User: The target is a VRR-NUC domain-containing protein.

Target sequence: MKSEHQIQSEIMLAVSQAGNKIFRSNVGKVQMIDGRWFDTGLPKGHADLYGFRPDGQVFYIEVKSETGRVRPDQINFLETMRKNGALAGIARSVEDAMEIINGKAHES

Starting nanobody: QVQLVESGGGMVQPGGSLRLSCAASGFTIGNQDMSWVRRAPGKGPEWVSTIKGGSGATSYADSVKGRFTISRDNAKNTLYLQMNSLKPEDTALYYCATTVLEDGGLYFHWGQGTQVTVSS

The two are predicted to dock like this:
Amino acid sequence: MKSEHQIQSEIMLAVSQAGNKIFRSNVGKVQMIDGRWFDTGLPKGHADLYGFRPDGQVFYIEVKSETGRVRPDQINFLETMRKNGALAGIARSVEDAMEIINGKAHES
Amino acid sequence: QVQLVESGGGMVQPGGSLRLSCAASGFTIGNQDMSWVRRAPGKGPEWVSTIKGGSGATSYADSVKGRFTISRDNAKNTLYLQMNSLKPEDTALYYCATTVLEDGGLYFHWGQGTQVTVSS
């Protein structure tokens, strides 16, 4: 069974090769090269991946393994992003991620 | 500028071996999780293997366990994939990929890929 990070790798390659810009989020604190801690300022429910299409449309993708459960703060984040005009959804595969980015197939 | 260049692909008979290389520039590979991801003709990406930054802990897809070995040479800034006992289903374009912390976030980088073809 693939982990969330393994599914993320597949999604990031597919989405990037399709011409989009895609990034991993880093929630909480990260250690800088000089050893100091930096707080990223992102909320705990922030999606794992985010980016934009060539037309500028912003998207957010929460990645889950086949059996992974979605937390309420993750649901709240995605709903908030959708209310503010972003494409947002949960992906357990490359196909799910491409549906989110294509807009019409996922919103229902 | 971050760049990844894969090489070492080619045609090989079933049961054969190949060693893929990924030359990295613009960052130090020893500090980053590095992955091999492959794409068979007409198919989506399939994760193959990852070596963790720092510790060097390795992981593999079930389809390649026991046949493939990921490694790195930090002095040469190069990632490797030793592929043994190759099967026709291993035919794919093989990419190395990583995420690098840069200004503005964690950017995903991937190379042009190197073709592996396993056929009689």
């Amino acid at each position: 069974m693939k982990s969330e990070h393994q599914i993320q790798s597949e999604i990031m390659l597919a989405v990037s090769q399709a011409g989009n810009k895609i990034f991993r989020s880093n929630v909480g604190k990260v250690q800088m090269i000089d050893g100091r801690w930096f707080d990223t300022g992102l909320p705990k429910g922030h999606a794992d991946l985010y980016g934009f299409r060539p037309d500028g449309q912003v998207f957010y993708i929460e990645v889950k393994s086949e059996t992974g459960r979605v937390r309420p703060d993750q649901i709240n984040f995605l709903e908030t992003m959708r209310k503010n005009g972003a494409l947002a959804g949960i992906a357990r595969s490359v196909e799910d991620a491409m549906e989110i980015i294509n807009g019409k197939a996922h919103e229902s | 500028q971050v760049q990844l260049v894969e090489s070492g692909g080619g045609m090989v008979q079933p049961g054969g071996s190949l060693r893929l290389s990924c030359a990295a520039s613009g960052f130090t590979i020893g500090n980053q999780d590095m992955s091999w991801v492959r794409r068979a003709p007409g198919k989506g990406p399939e994760w193959v293997s990852t070596i963790k930054g720092g510790s060097g802990a390795t992981s593999y897809a079930d389809s390649v366990k026991g046949r493939f070995t990921i490694s790195r040479d930090n002095a040469k800034n190069t990632l490797y994939l030793q592929m043994n006992s190759l099967k026709p289903e291993d035919t794919a374009l093989y990419y190395c990929a990583t995420t690098v912390l840069e200004d503005g976030g964690l950017y995903f980088h991937w190379g042009q890929g190197t073709q592996v073809t396993v056929s009689s």

All structures and effects on binding here are computer predictions, not measurements.

With residues numbered sequentially along each chain, what does F108G in the binder do?

Model: F108G ranks far worse than the starting design, which remains the parent, the best design so far. In the parent, Phe108 of the binder's CDR3 loop rests against Met12, Leu13 and Ser16 on a target helix. Glycine removes that whole side chain and makes the loop more flexible. The variant has no reliable modelled complex, so lost hydrophobic packing is a likely cause but only an inference.

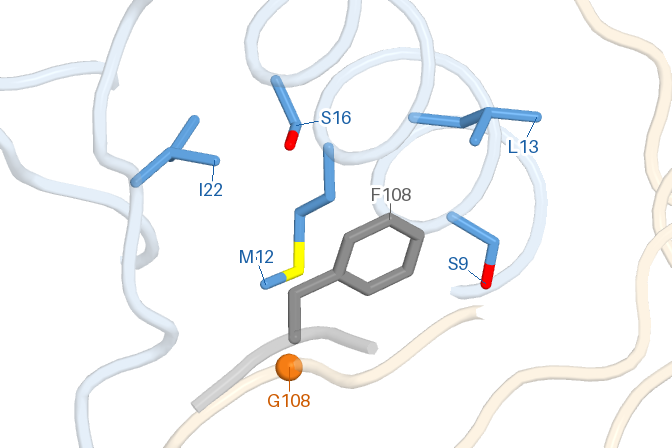
F108G is shown with the old side chain in gray, the new residue in orange, and target Ser9, Met12, Leu13, Ser16 and Ile22 in blue. These views use one predicted model apiece and draw its polar contacts as dashes; the description keeps to bonds found in a majority of the models.

User: What about L106V, in the same loop?

Model: Predicted affinity is about unchanged with L106V, and the parent stays. The binder's Leu106 makes a backbone-to-backbone hydrogen bond with target Arg24 and packs against target Arg24 and Asn26. The shorter valine only grazes those residues and target Phe23. The contacts do not explain why this looser fit costs so little.

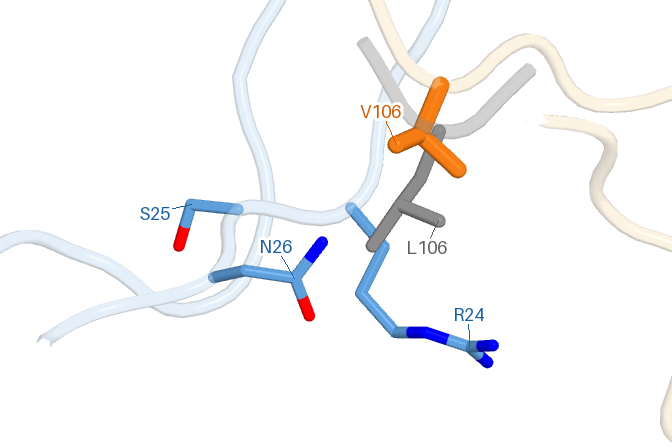
L106V is shown beside target Arg24, Ser25 and Asn26.

User: How do L106I and F108W fare together?

Model: The pair ranks far lower than the parent. It alters both the binder leucine that lies against target Arg24 and Asn26 and the binder ring that covers the target helix. The variant cannot be placed on the target with confidence, and this step alone cannot divide the blame between the edits.

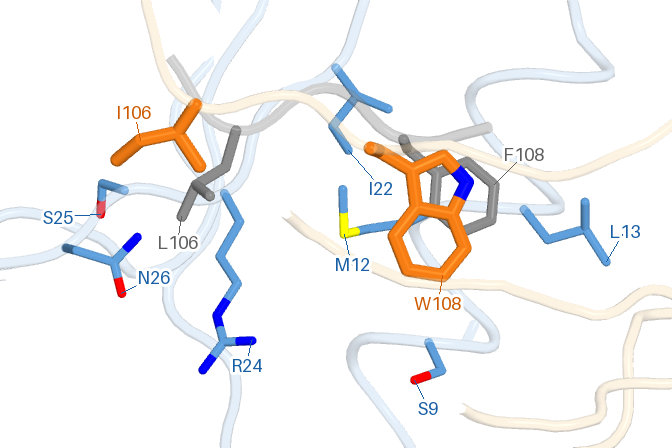
L106I and F108W are shown with target Ser9, Met12, Leu13, Ile22, Arg24, Ser25 and Asn26.

User: And F108W by itself?

Model: F108W is expected to reduce affinity sharply, enough to account for the previous step without L106I. Tryptophan is aromatic like phenylalanine, but its fused rings may be too bulky for the space beside target Met12, Leu13 and Ser16. There is no dependable structure of the variant to confirm that.

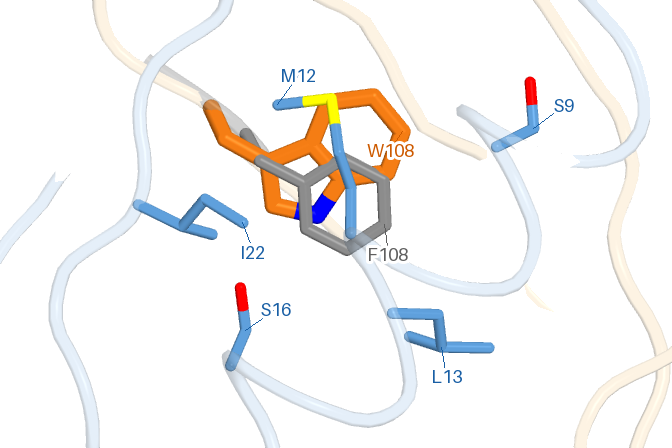
F108W is shown among target Ser9, Met12, Leu13, Ser16 and Ile22.

User: What happens with F108S?

Model: Predicted affinity falls steeply with F108S. Serine is small and polar, and probably cannot cover target Met12 and Leu13 as the parent's ring does. Its own contacts are uncertain, but the outcome agrees with that for glycine.

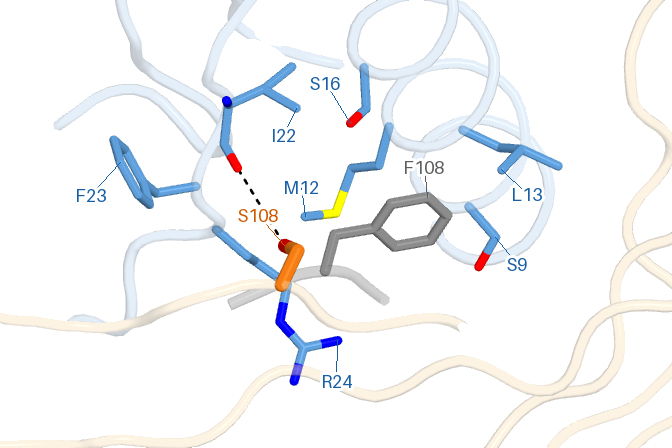
F108S is shown with target Ser9, Met12, Leu13, Ser16, Ile22, Phe23 and Arg24.

User: What does Y107F do at the neighboring position?

Model: Y107F ranks level with the parent and is not carried forward. The binder's Tyr107, also in CDR3, leans on Phe23 in a target strand, and phenylalanine keeps that contact. The edit removes only the hydroxyl, which appears to contribute little here.

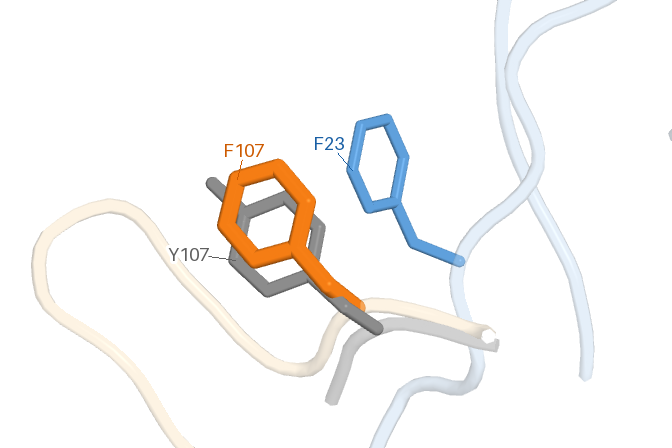
Y107F is shown next to target Phe23.

User: How does F108L compare?

Model: F108L ranks worse, though the drop is smaller than with glycine, serine or tryptophan. Leucine is hydrophobic and fairly large, so it may replace some of the ring's packing on target Met12 and Leu13 while lacking its flat face and reach. That is tentative, because the bound arrangement is poorly defined.

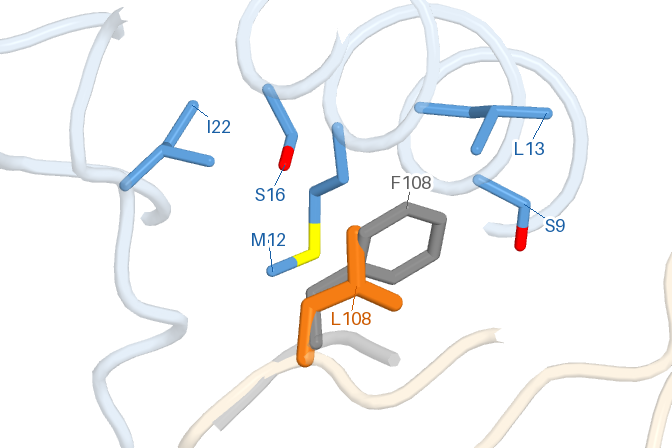
F108L is shown against target Ser9, Met12, Leu13, Ser16 and Ile22.

User: And Y107W?

Model: Y107W leaves predicted affinity about where it is, so the parent keeps its tyrosine. The larger ring still touches target Phe23 and also reaches target Lys21. Elsewhere, binder Trp47 gains contact with target Ser9 and binder Phe108 with target Ile22, while binder Leu106 stops packing against target Arg24. These shifts bring no clear net benefit.

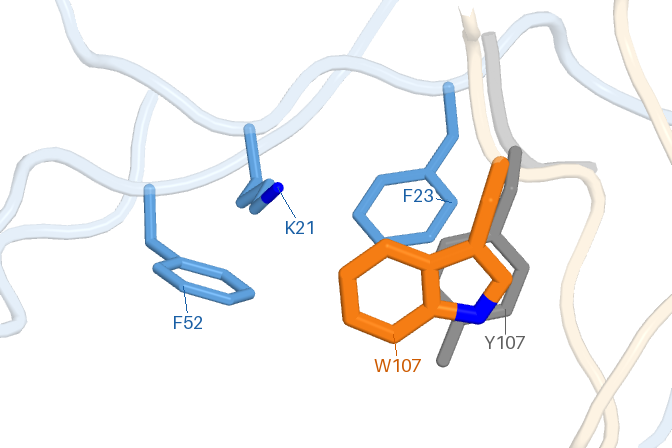
Y107W is shown with target Lys21, Phe23 and Phe52.

User: What is the effect of L106T?

Model: The ranking holds steady with L106T, and the edit is not kept. Threonine gives up leucine's packing and its backbone hydrogen bond with target Arg24, and forms a hydrogen bond to target Asn26. Meanwhile, binder Thr99 picks up packing on target Met12 and a hydrogen bond to target Arg24. The new contacts may offset the lost ones, though the valine result suggests this position is simply tolerant.

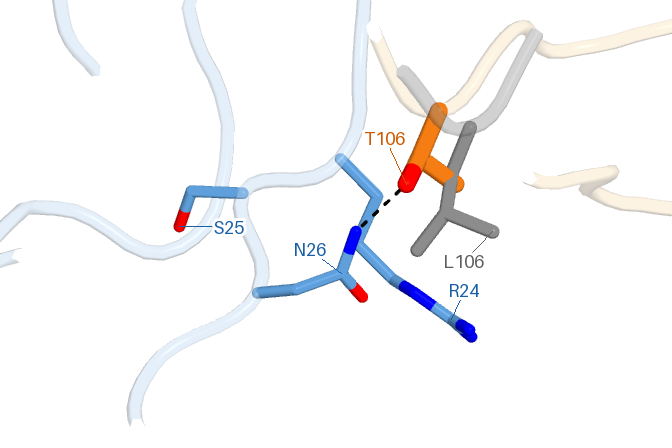
L106T is shown near target Arg24, Ser25 and Asn26.

User: What if Y107F and F108L are combined?

Model: Together they rank far worse than the parent. Separately, Y107F is neutral and F108L is plainly unfavorable, so the pair does worse than its parts suggest. The binder's loop may tolerate a change beside target Phe23 less well once its helix packing is disturbed, but there is no trustworthy complex to show this.

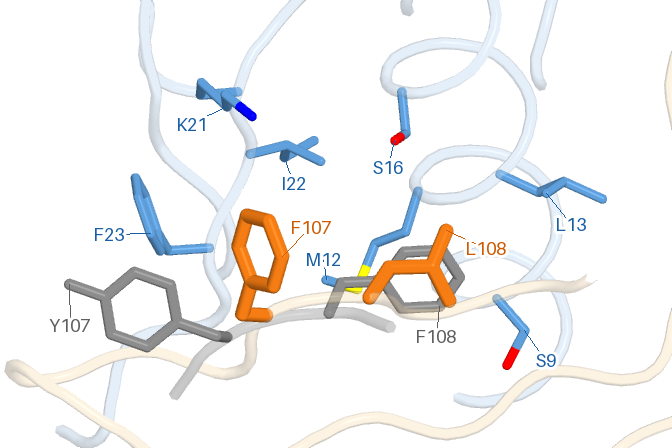
Y107F and F108L are shown with target Ser9, Met12, Leu13, Ser16, Lys21, Ile22 and Phe23.

User: Where does F108V rank?

Model: F108V ranks much lower, again without a well-defined binding mode. Valine is hydrophobic but short and branched near the backbone, so it probably cannot span target Met12, Leu13 and Ser16 as phenylalanine does. Hydrophobicity alone seems insufficient at this position.

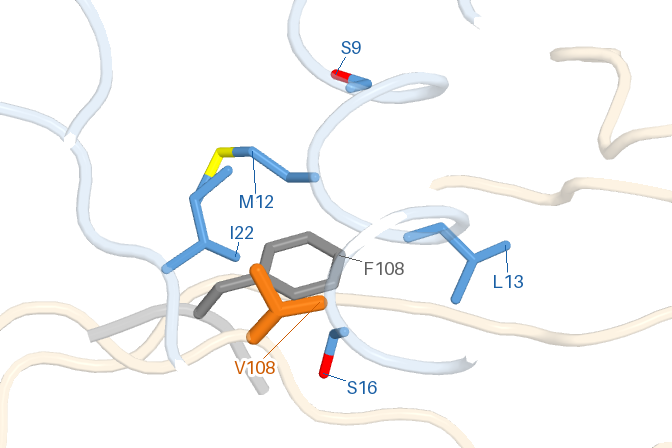
F108V is shown beside target Ser9, Met12, Leu13, Ser16 and Ile22.

User: And F108Y?

Model: F108Y is expected to enhance affinity, and this variant becomes the parent. Tyrosine preserves the ring's packing on target Met12, Leu13 and Ser16 and adds a hydrogen bond to the backbone of target Leu13. Binder Trp47 also gains contact with target Ser9, while binder Leu106 loses its packing on target Arg24. The likely advantage is that tyrosine keeps a ring shape that fits while adding a hydroxyl within reach of a partner.

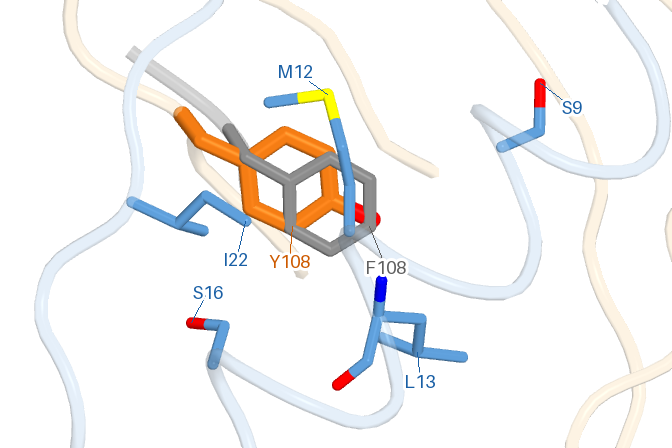
F108Y is shown with target Ser9, Met12, Leu13, Ser16 and Ile22.

User: What does G105F do on this parent?

Model: G105F ranks about the same and is not adopted at this step. The binder's Gly105, in CDR3, has no lasting contact with the target, whereas phenylalanine reaches target Phe23. Binder Thr99 and Leu106 both gain packing on target Arg24, and the threonine also hydrogen-bonds to it. The contacts leave unexplained why these additions do not lift the ranking.

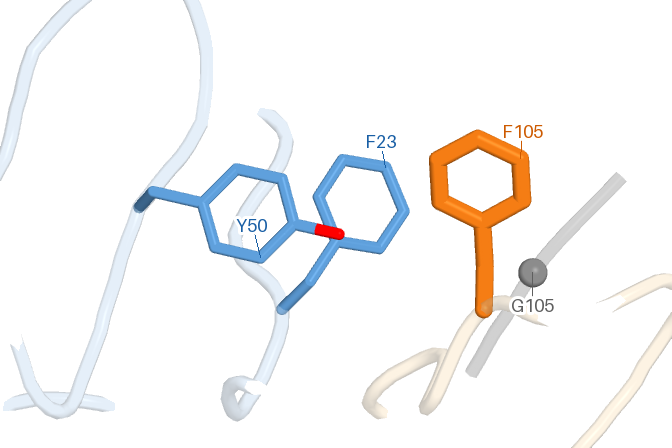
G105F is shown near target Phe23 and Tyr50.

User: How about T50H with T99Y?

Model: Predicted affinity falls a long way with this pair. In the binder's CDR2, Thr50 hydrogen-bonds to target His5, and its histidine replacement makes no stable contact. In CDR3, Thr99 only brushes target Met12 and Arg24, while tyrosine packs against both and hydrogen-bonds to target Gln8. Binder Leu106 also regains packing on target Arg24.

However, binder Tyr108 loses its hydrogen bond to target Leu13 and its packing on target Ser16, and binder Trp110 loses its hydrogen bond to that serine. The gains seem to come at the expense of the helix contacts, though neither edit can be singled out.

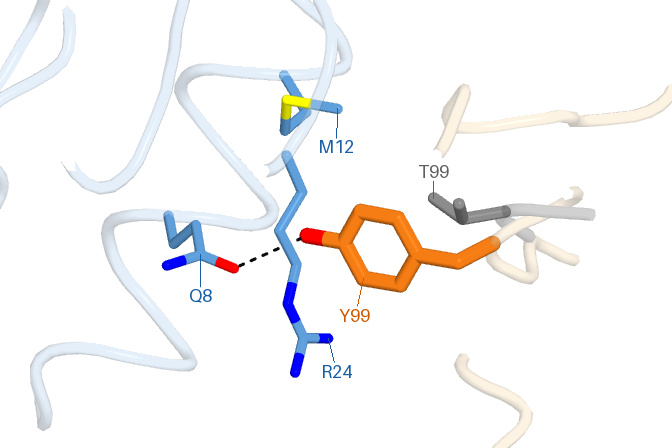
T99Y is shown with target Gln8, Met12 and Arg24.

User: What does V100F do?

Model: V100F ranks far lower than the parent. The binder's Val100, in CDR3, makes no consistent target contact, and the variant has no credible docked structure, so contacts do not explain the loss. A bulky ring might disturb the shape of the loop.

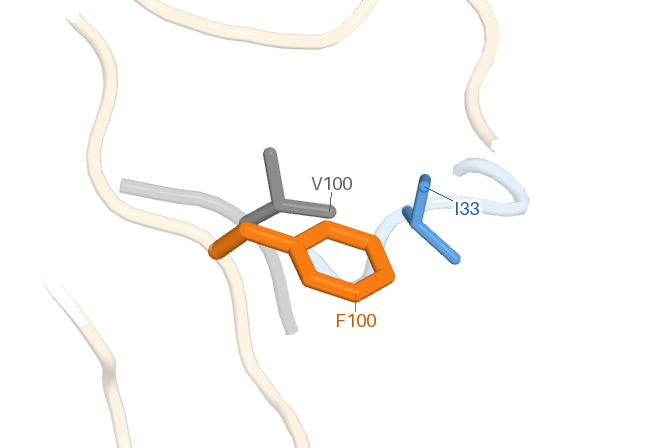
V100F is shown with target Ile33.

User: What about Q32T together with Y107D?

Model: This pair ranks higher, and both edits join F108Y in the parent. Binder position 32, in CDR1, has no persistent target contact as either glutamine or threonine. Binder Asp107 keeps the tyrosine's contact with target Phe23 and adds a salt bridge to target Lys21. Binder Leu106 also recovers its backbone hydrogen bond and packing with target Arg24.

Charge pairing is a plausible reason, since the aromatic residues at binder position 107 cannot form a salt bridge and rank alike. Still, no variant separates Y107D from Q32T, so the gain belongs to the pair.

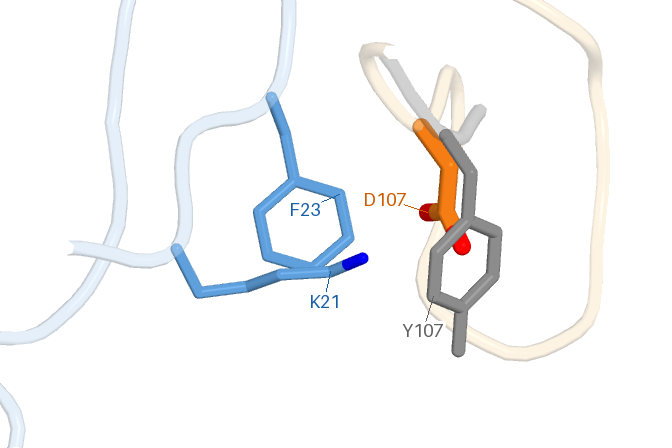
Y107D is shown beside target Lys21 and Phe23.

User: And G105F on the parent as it now stands?

Model: Predicted affinity rises with G105F this time, and the edit is kept. Glycine only skims target Phe23 and Tyr50, whereas phenylalanine packs against both of these aromatic residues. In the earlier, neutral step it engages only target Phe23. Q32T and Y107D may seat the loop so that the ring can reach both, which shows why an edit has to be judged against its particular parent.

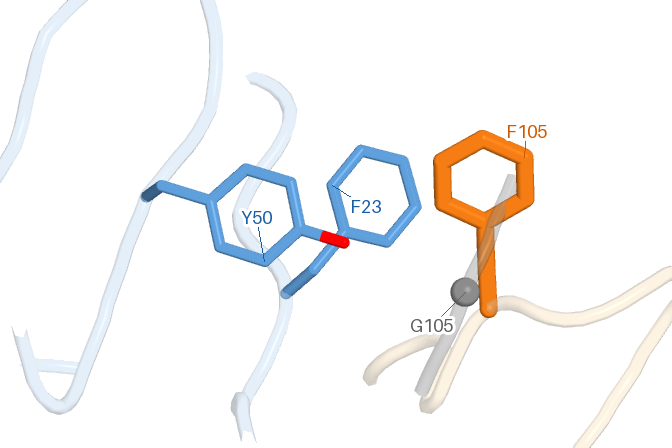
G105F is shown against target Phe23 and Tyr50.

User: Which design ranks best overall?

Model: The nanobody carrying Q32T, G105F, Y107D and F108Y. It ranks far better than the start, and its interface is predicted with confidence.

Its sequence is: QVQLVESGGGMVQPGGSLRLSCAASGFTIGNTDMSWVRRAPGKGPEWVSTIKGGSGATSYADSVKGRFTISRDNAKNTLYLQMNSLKPEDTALYYCATTVLEDGFLDYHWGQGTQVTVSS

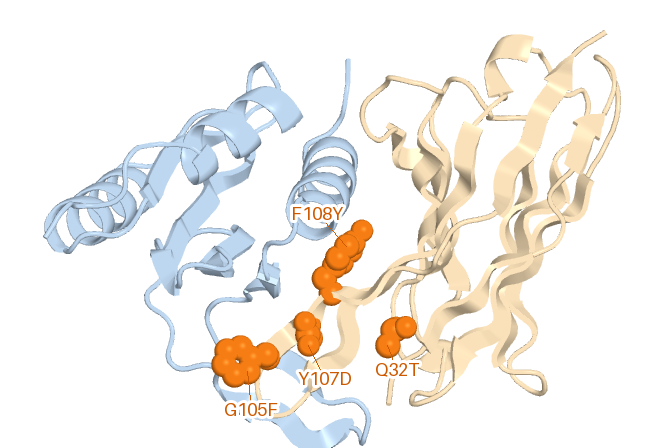
The whole final complex is shown with the target in pale blue, the binder in pale orange, and the side chains that differ from the start as orange spheres.

User: What does this target want from a binder?

Model: The predictions favor covering the target helix around Leu13 along with the neighboring strands. The binder's framework supplies much of the helix contact: Val37, Pro45, Tyr95 and Trp110 surround target Leu13, while binder Trp47 lies along target His5, Gln6, Ser9 and Glu10. Binder Arg39 and Tyr95 hydrogen-bond to target Gln17, and binder Trp110 to target Ser16. No step varies these framework residues, so their importance is inferred from contacts.

In the binder's CDR3, position 108 is demanding and favors a single aromatic ring, ideally tyrosine with its hydrogen bond to the target backbone. Aspartate at 107, tested only alongside Thr32, pairs with target Lys21, and in that setting phenylalanine at 105 is favored against target Phe23 and Tyr50. Binder position 106 accepts leucine, valine or threonine about equally.

The predictions argue against small, aliphatic or oversized side chains at binder position 108, against phenylalanine at 100, and against combining T50H with T99Y.